# Fitting two helices to a flavodoxin-like domain

How does a binder hold on to a patch that mixes oily side chains, charges and exposed backbone? It must cover the oily parts without stranding polar groups that water would otherwise satisfy. That is the problem posed by this site on a flavodoxin-like domain-containing protein from Verrucomicrobiaceae.

The target: MSKPILILYGSVTGNSEHCADKAADVARSRGYDVTVEDMARSSPQVLRDFSTVLIVTSTYGDGDPPDGTEDFYRAVVQEKNMLLTHLRFSVLALGDKNYDQFCKTGKDYDDALELLGATRIHPRTDCDWDFDDASDTWVEGVFTALAEDRILMAA

The starting minibinder, of 89 residues: MSEEEIKKKAKEIVKKIKKVEDEMDDELSEEILEKLDKLAEELKEIVKGASFEQLILFSRYMKEAFPEAGVIVPEIQDKFFMVLVDAAN

Predicted starting complex, target first:
Amino acid sequence: MSKPILILYGSVTGNSEHCADKAADVARSRGYDVTVEDMARSSPQVLRDFSTVLIVTSTYGDGDPPDGTEDFYRAVVQEKNMLLTHLRFSVLALGDKNYDQFCKTGKDYDDALELLGATRIHPRTDCDWDFDDASDTWVEGVFTALAEDRILMAA
Amino acid sequence: MSEEEIKKKAKEIVKKIKKVEDEMDDELSEEILEKLDKLAEELKEIVKGASFEQLILFSRYMKEAFPEAGVIVPEIQDKFFMVLVDAAN
Repeated sequence: MSKPILILYGSVTGNSEHCADKAADVARSRGYDVTVEDMARSSPQVLRDFSTVLIVTSTYGDGDPPDGTEDFYRAVVQEKNMLLTHLRFSVLALGDKNYDQFCKTGKDYDDALELLGATRIHPRTDCDWDFDDASDTWVEGVFTALAEDRILMAA
Repeated sequence: MSEEEIKKKAKEIVKKIKKVEDEMDDELSEEILEKLDKLAEELKEIVKGASFEQLILFSRYMKEAFPEAGVIVPEIQDKFFMVLVDAAN
């Protein structure tokens, strides 16, 4: 049995948490075992315990990560003191195109995870304020990619 | 370096890594580790002064190149990803 999927969210207003919960519901309906965690209460070391991580995060202020997630962001994006070659990932970024730093936090995670040796299984999706349709499309794309990967690994 | 040059250099170094992996028997002997260390220094020089974006591209193309070349030993692959991570810090 494969390791469970980890869904990490960074949210202040609840939008990224909402998207993460919907992604978890889809994953469970498709037979995956899923753990959902708030990056504000998670250790970056949790990334060692899973084979697949989905990151769902907003951007605030002048491109800042959500309040409380700064330690997670620093460890993964700025310090880069870990190697994640075992890990498969995708990022859903929420933002607002009215701001210069549109989806910066999600872009930073997407870049950092790839540098740390993780394998992107689906392109990052950058959501504007009307995120529901893009989020749903991303979820379908992610689980399509995961289903194809399971078939290839079984072959 | 352009993206095309990064891709080429990533494939070239991985081919050299594959040759060293093919020389090992069942374990990472001192001789094999010494050869891998020389290749790690070569990669370090290639990426010296590389931008963050260029290091991401190196990581991407090395990740693709390892299975294509048949490099399978995880400890070998991790050694070279760590060179890129260290260069980014």

All structures and changes in binding here are computed, and none is measured.

The binder's third and fourth helices face a target helix bearing Asp111, Glu114 and Leu115, and loops bearing Lys80, Leu83, Thr85 and Gly117. Each variant changes the binder and is compared with the current lead, initially the starting design.

## Around the target's Leu115 and Thr85

Is predicted binding enhanced by Leu84→Arg? No, it is greatly diminished. The binder's Leu84, on helix 4, only grazes the target's Leu115, yet the variant cannot be placed reliably. Perhaps the leucine supports the binder's own fold, or a charge is unwelcome beside this oily spot.

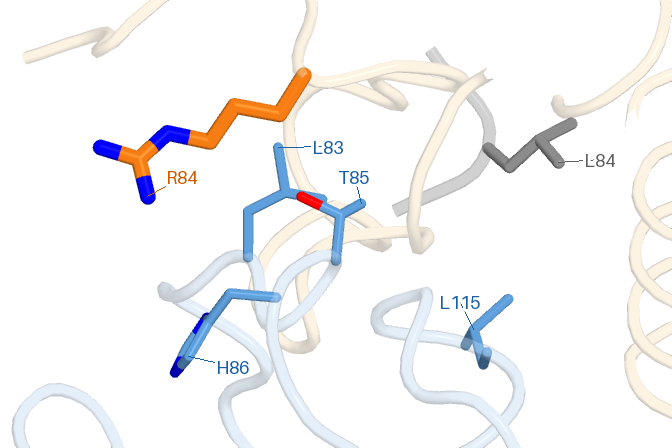
Leu84→Arg, laid onto the earlier pose near the target's Leu83, Thr85 and Leu115, with the old side chain gray, the new orange and target residues blue. Only one of the repeated predictions is pictured each time, with dashes for its possible hydrogen bonds; only those that persist from model to model count as bonds in the text.

Is the variant with Asp78→Glu and Leu84→Lys predicted to bind more weakly or more strongly? Far more weakly, most likely. The binder's Asp78, on helix 4, touches the target's Leu83 and hydrogen-bonds to Thr85, while the variant has no dependable pose. Another positive charge at 84 is suspect, though the longer acid may contribute.

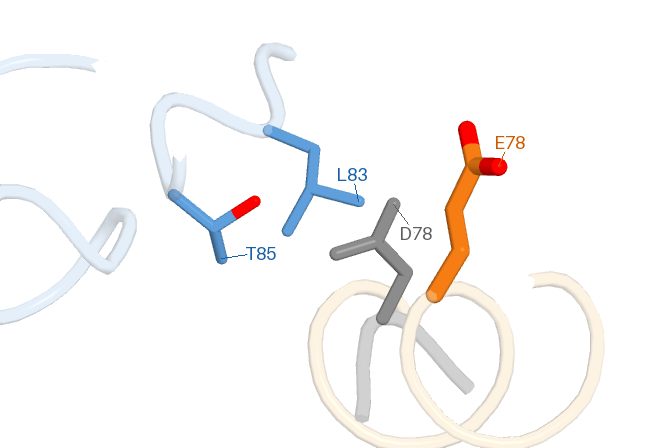
Asp78→Glu beside the target's Leu83 and Thr85.

Does Ser59→Ala make a better binder? No, the two are predicted to be on par. On helix 3, alanine gives up serine's hydrogen bonding to the backbone of the target's Glu114 and Leu115 but still rests against Leu115. That bonding may only repay the cost of shedding water. Serine stays for now.

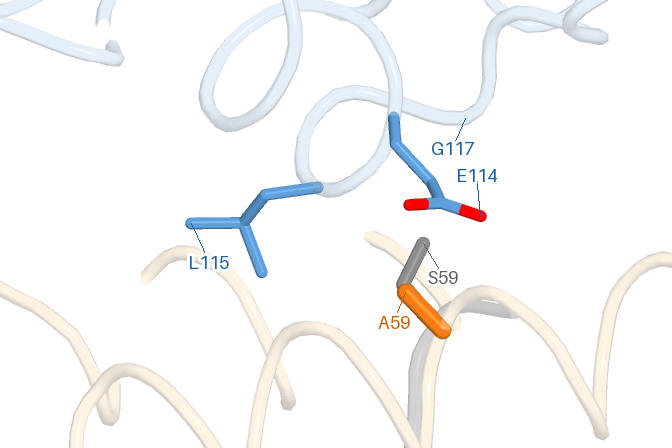
Ser59→Ala beside the target's Glu114, Leu115 and Gly117.

Is it true that Leu55→Phe with Phe81→Tyr leaves binding unaffected? No, it is expected to drop. The binder's Leu55, on helix 3, brushes the target's Leu115, and its Phe81, on helix 4, lies against Thr85 and Gly117. Both replacements are larger, so crowding is plausible, but the pose is too uncertain to tell.

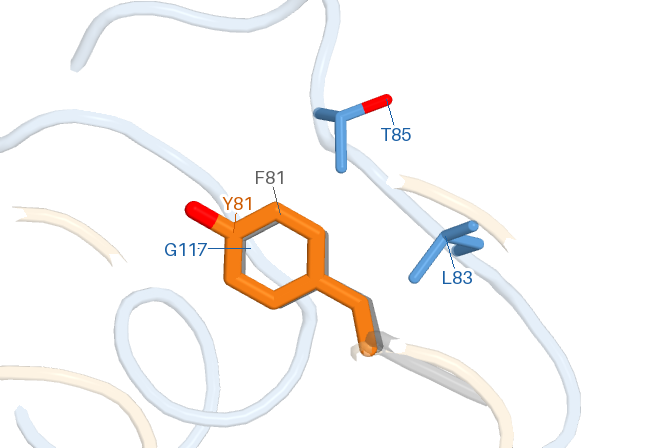
Phe81→Tyr beside the target's Leu83, Thr85 and Gly117.

## The aromatic contacts

Does Phe52→Tyr damage the interface? No, it is predicted to benefit binding, and this variant becomes the current lead. The helix 3 ring keeps contact with the target's Lys80 and Leu115 but loses Asp111. A hydroxyl may suit these charged surroundings, although no new hydrogen bond appears to explain the gain.

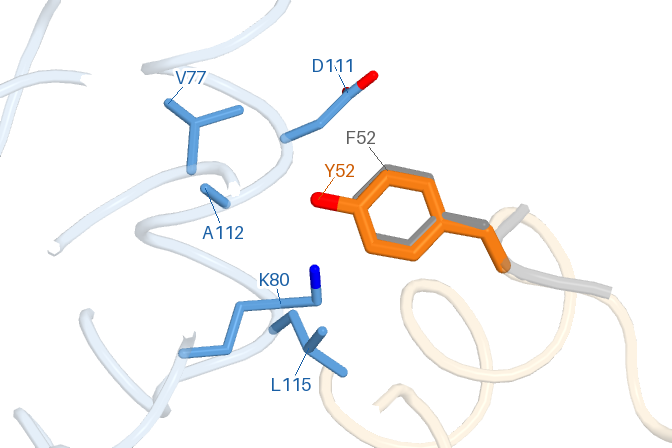
Phe52→Tyr among the target's Val77, Lys80, Asp111, Ala112 and Leu115.

Is binding enhanced by Phe81→Leu with Ala88→Pro? No, the prediction is much poorer. In the current lead, Phe81 covers the target's Leu83, Thr85 and Gly117, and the binder's Ala88 touches Lys80. No trustworthy pose emerges. Leucine offers less surface and proline may distort the end of helix 4, so either could be responsible.

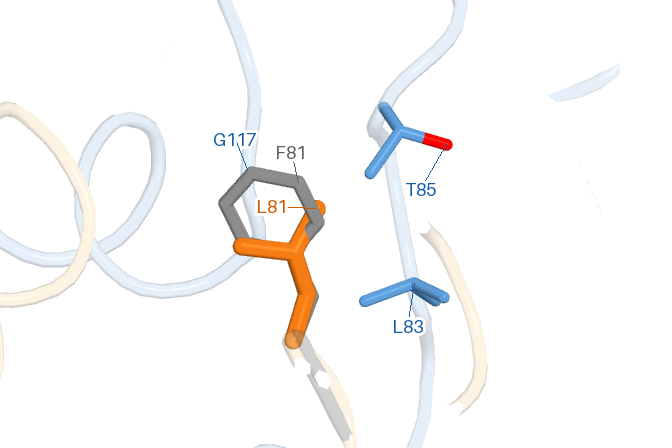
Phe81→Leu, laid onto the earlier pose by the target's Leu83, Thr85 and Gly117.

## Helix 3 and its neighbors

Would the Lys63→Ile variant be expected to bind more weakly or more strongly? More weakly, by prediction. The binder's lysine hydrogen-bonds to the backbone of the target's Thr85 and Gly117 and lies along Gly117, Ala118 and Thr119. Isoleucine touches Glu114 and Gly117 but cannot donate such bonds, which probably explains the loss. The binder's Ile56 also loses contact with Glu114.

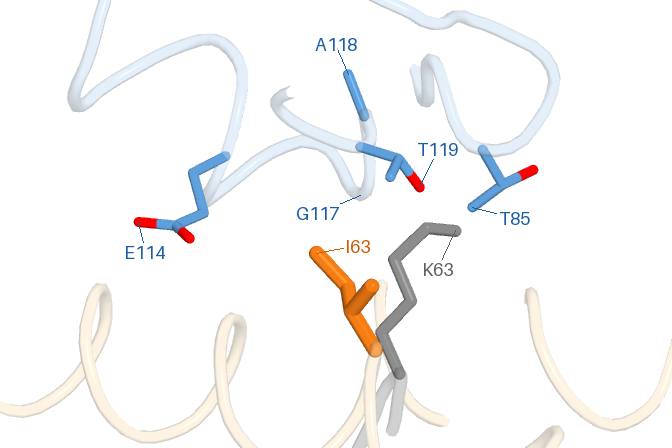
Lys63→Ile beside the target's Thr85, Glu114, Gly117, Ala118 and Thr119.

Does Ile56→Lys with Ser59→Ala make a better binder? No, a far poorer one is predicted. Lys56 forms a salt bridge with the target's Asp111 but lacks isoleucine's contact with Glu114, and Ala59 again forgoes backbone bonding. The binder's Glu53 now sits near the like-charged Asp111, and its Ala88 leaves Lys80. Since Ala59 alone was harmless earlier, lysine is the likelier cause, despite its salt bridge.

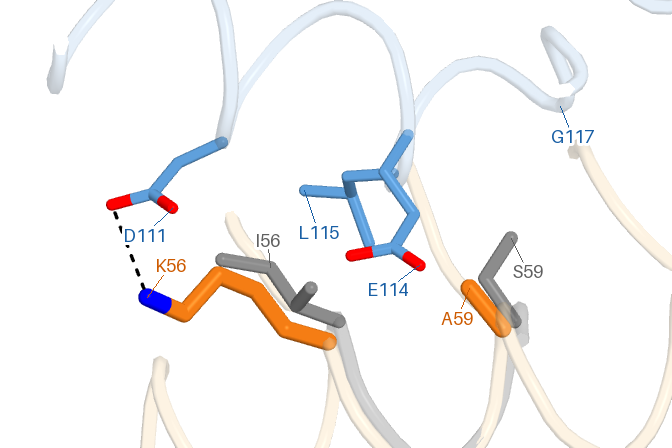
Ile56→Lys and Ser59→Ala beside the target's Asp111, Glu114, Leu115 and Gly117.

Is it true that Ile56→Leu with Leu84→Asp leaves binding unaffected? No, predicted binding falls sharply. Ile56 had rested on the target's Asp111 and Glu114, and Leu84 near Leu115, but the new arrangement is unresolved. The first change only reshapes an oily side chain, so the charge at 84 seems more suspect.

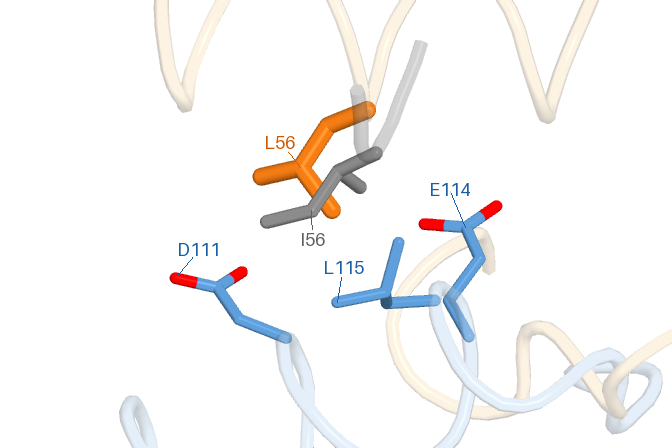
Ile56→Leu, laid onto the earlier pose by the target's Asp111, Glu114 and Leu115.

Does Leu55→Arg with Phe81→Val damage the interface? Yes, predicted binding suffers badly, and no convincing pose is found. Arginine brings a charge near the target's Leu115, while valine is probably too small to cover Leu83, Thr85 and Gly117 as the ring did. Their effects cannot be separated.

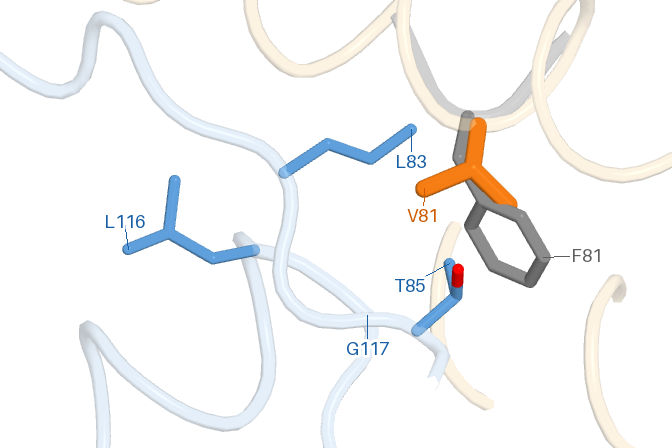
Phe81→Val, laid onto the earlier pose by the target's Leu83, Thr85, Leu116 and Gly117.

## The binder's tail and the target's loops

Is binding enhanced by Met82→Gln with Asn89→Arg? Yes, it is predicted to be, and this becomes the current lead. On helix 4, Gln82 touches the target's Leu83 as methionine did. At the binder's tip, Arg89 keeps asparagine's hydrogen bond to the Lys80 backbone but no longer nestles against that residue. These contacts do not explain the gain or say which change earns it.

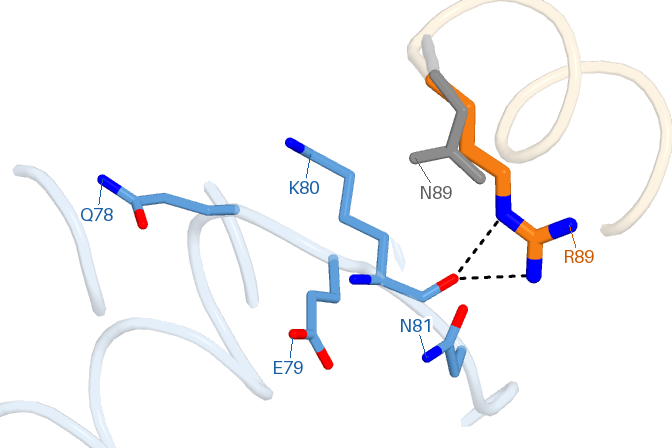
Asn89→Arg beside the target's Gln78, Glu79, Lys80 and Asn81.

Is the variant with Ile56→Val and Lys63→Asn predicted to bind more weakly or more strongly? More weakly, most likely. Valine still meets the target's Asp111 and Glu114. Asparagine hydrogen-bonds to Thr119 and the backbone of Gly117 and Ala118, but lysine's bond to Thr85 is gone. Reach and charge may matter at 63, though the smaller valine could also cost something.

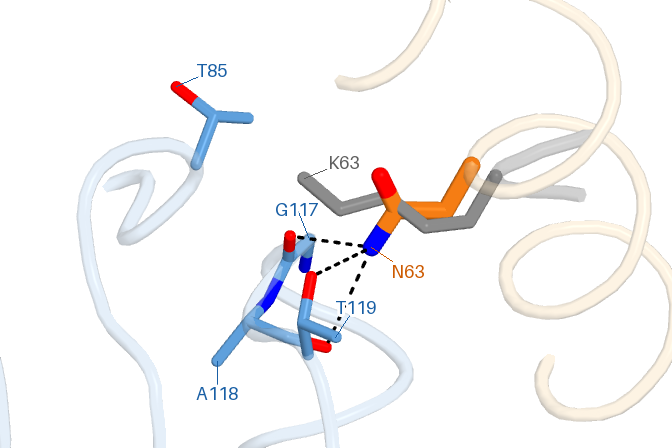
Lys63→Asn beside the target's Thr85, Gly117, Ala118 and Thr119.

Does Leu55→Lys with Lys63→Val make a better binder? No, it is computed to be much poorer, with no credible pose. Valine cannot make lysine's bonds to the backbone of the target's Thr85 and Gly117, echoing isoleucine, and a charge at 55 near the target's Leu115 may add to the harm.

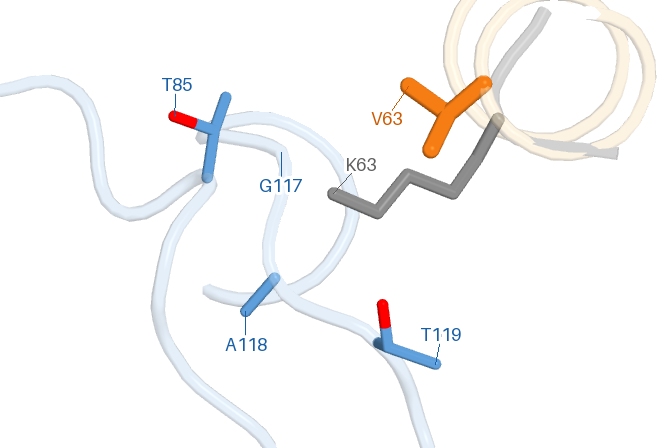
Lys63→Val, laid onto the earlier pose by the target's Thr85, Gly117, Ala118 and Thr119.

Is it true that Ser59→Ala with Asp78→Gln leaves binding unaffected? No, it is expected to rise, and both changes enter the current lead. Gln78 keeps aspartate's contact with the target's Leu83 and its hydrogen bond to Thr85, and now also leans against Thr85. Ala59 trades away its backbone bonding but stays on Leu115, which the binder's Val85 now reaches too. A longer, neutral side chain at 78 may fit more snugly, but it is never tested alone.

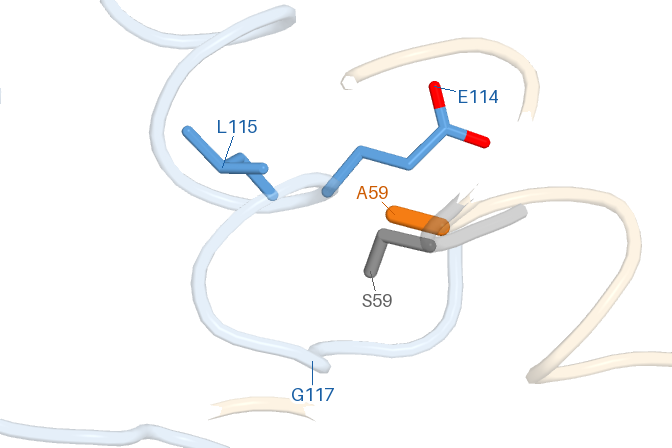
Ser59→Ala beside the target's Glu114, Leu115 and Gly117.

## The two ends of helix 4 and their surroundings

Does Pro74→Glu with Arg89→Asn damage the interface? Yes, predicted binding suffers. Where proline had no lasting contact, Glu74 hydrogen-bonds to the target's Thr85 and the backbone of His86, which it also touches. But in the current lead Arg89 bonds to the target's Asn81 and the backbone of Glu79 and Lys80, whereas asparagine only skims that region. The loss at the tip may outweigh the new contacts.

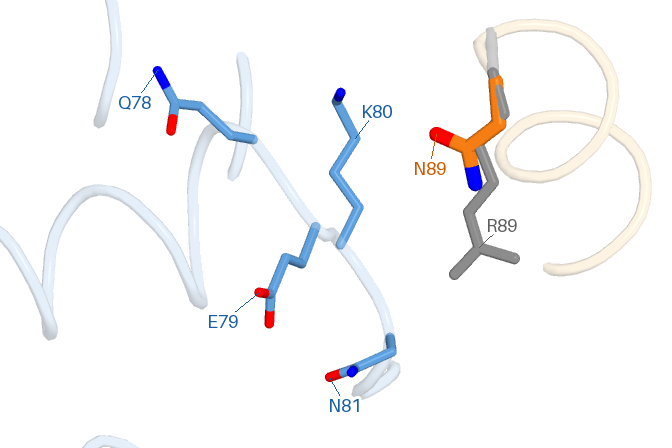
Arg89→Asn beside the target's Gln78, Glu79, Lys80 and Asn81.

Is binding enhanced by Leu84→Phe with Ala88→Asp? No, it is greatly diminished in the prediction, and the pose is uncertain. Both original residues lightly touch the target's Leu115. Extra bulk at 84 or charge at 88 could disturb that area, so an oily replacement for Leu84 is not necessarily safe.

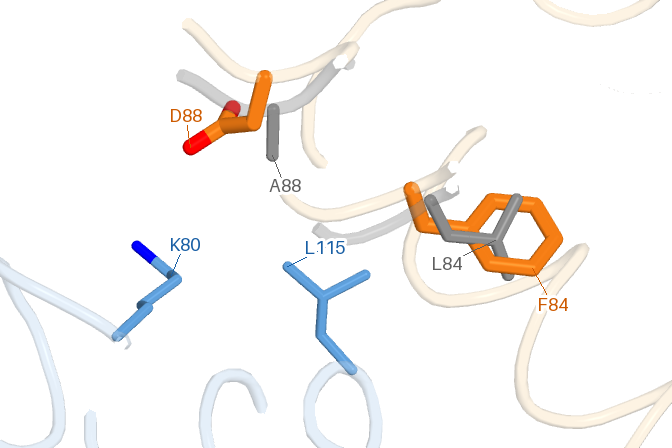
Leu84→Phe and Ala88→Asp, laid onto the earlier pose by the target's Lys80 and Leu115.

Would the variant with Lys63→Asn and Arg89→Asn be expected to bind more weakly or more strongly? More weakly, it is predicted. Asn63 bonds to the backbone of the target's Ala118 instead of Thr85 and Gly117, and Asn89 again loses arginine's hydrogen bonds. The binder's Val85 also parts from Leu115. Both shorter side chains plausibly fall short of their former partners.

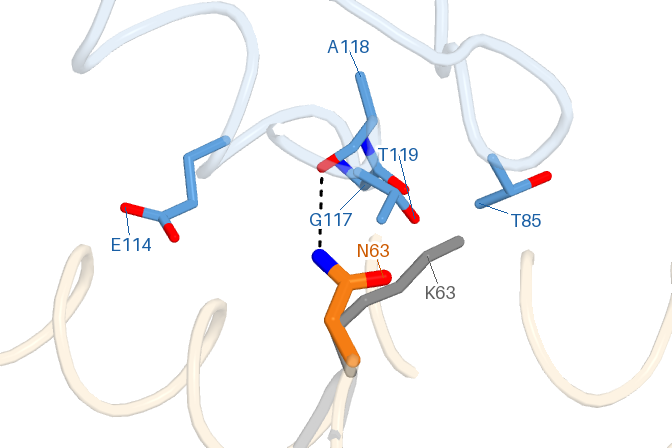
Lys63→Asn beside the target's Thr85, Glu114, Gly117, Ala118 and Thr119.

## What this target wants

The best design carries Phe52→Tyr, Ser59→Ala, Asp78→Gln, Met82→Gln and Asn89→Arg. Its interface is modelled with confidence, and it is predicted to bind far better than the start.

Its sequence: MSEEEIKKKAKEIVKKIKKVEDEMDDELSEEILEKLDKLAEELKEIVKGASYEQLILFARYMKEAFPEAGVIVPEIQQKFFQVLVDAAR

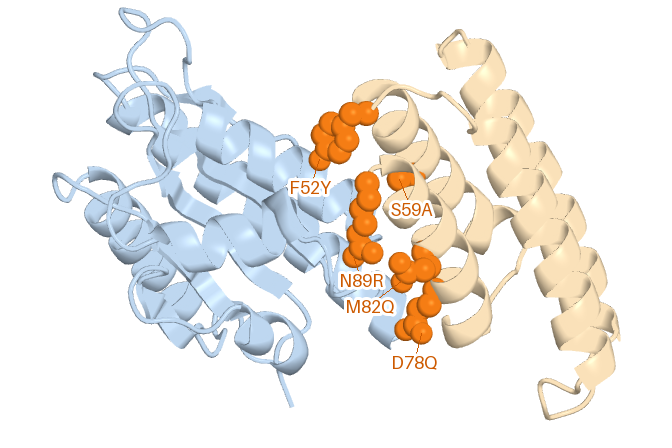
The final complex, with the target pale blue, the binder pale orange and side chains that differ from the start as orange spheres.

The predictions favor a largely nonpolar center: the binder's Ala59 (serine also serves) and Val85 against the target's Leu115, Phe81 over Thr85 and Gly117, and Ile56 against Asp111. At 52, beside the target's Lys80, they prefer tyrosine to phenylalanine.

Around that center they favor long polar side chains. The binder's Lys63 bonds to the backbone of the target's Thr85 and Gly117, Gln78 to Thr85, and Arg89 to the stretch from Glu79 to Asn81. The binder's Arg60, never varied, pairs with Glu114 despite the target's nearby Arg120. Gln78, Gln82 and Arg89 each arrived with another change, so their individual worth is less certain.

The predictions argue against shortening Lys63 or Arg89, replacing Phe81, and putting charge or extra bulk at binder positions 55 and 84, with similar caution about lysine at 56 and proline or aspartate at 88. Most of that evidence comes from paired changes. Still, every variant that replaces Leu55 or Leu84 fares worse, although both scarcely touch the target, so a light contact is no sign that a position is free to change.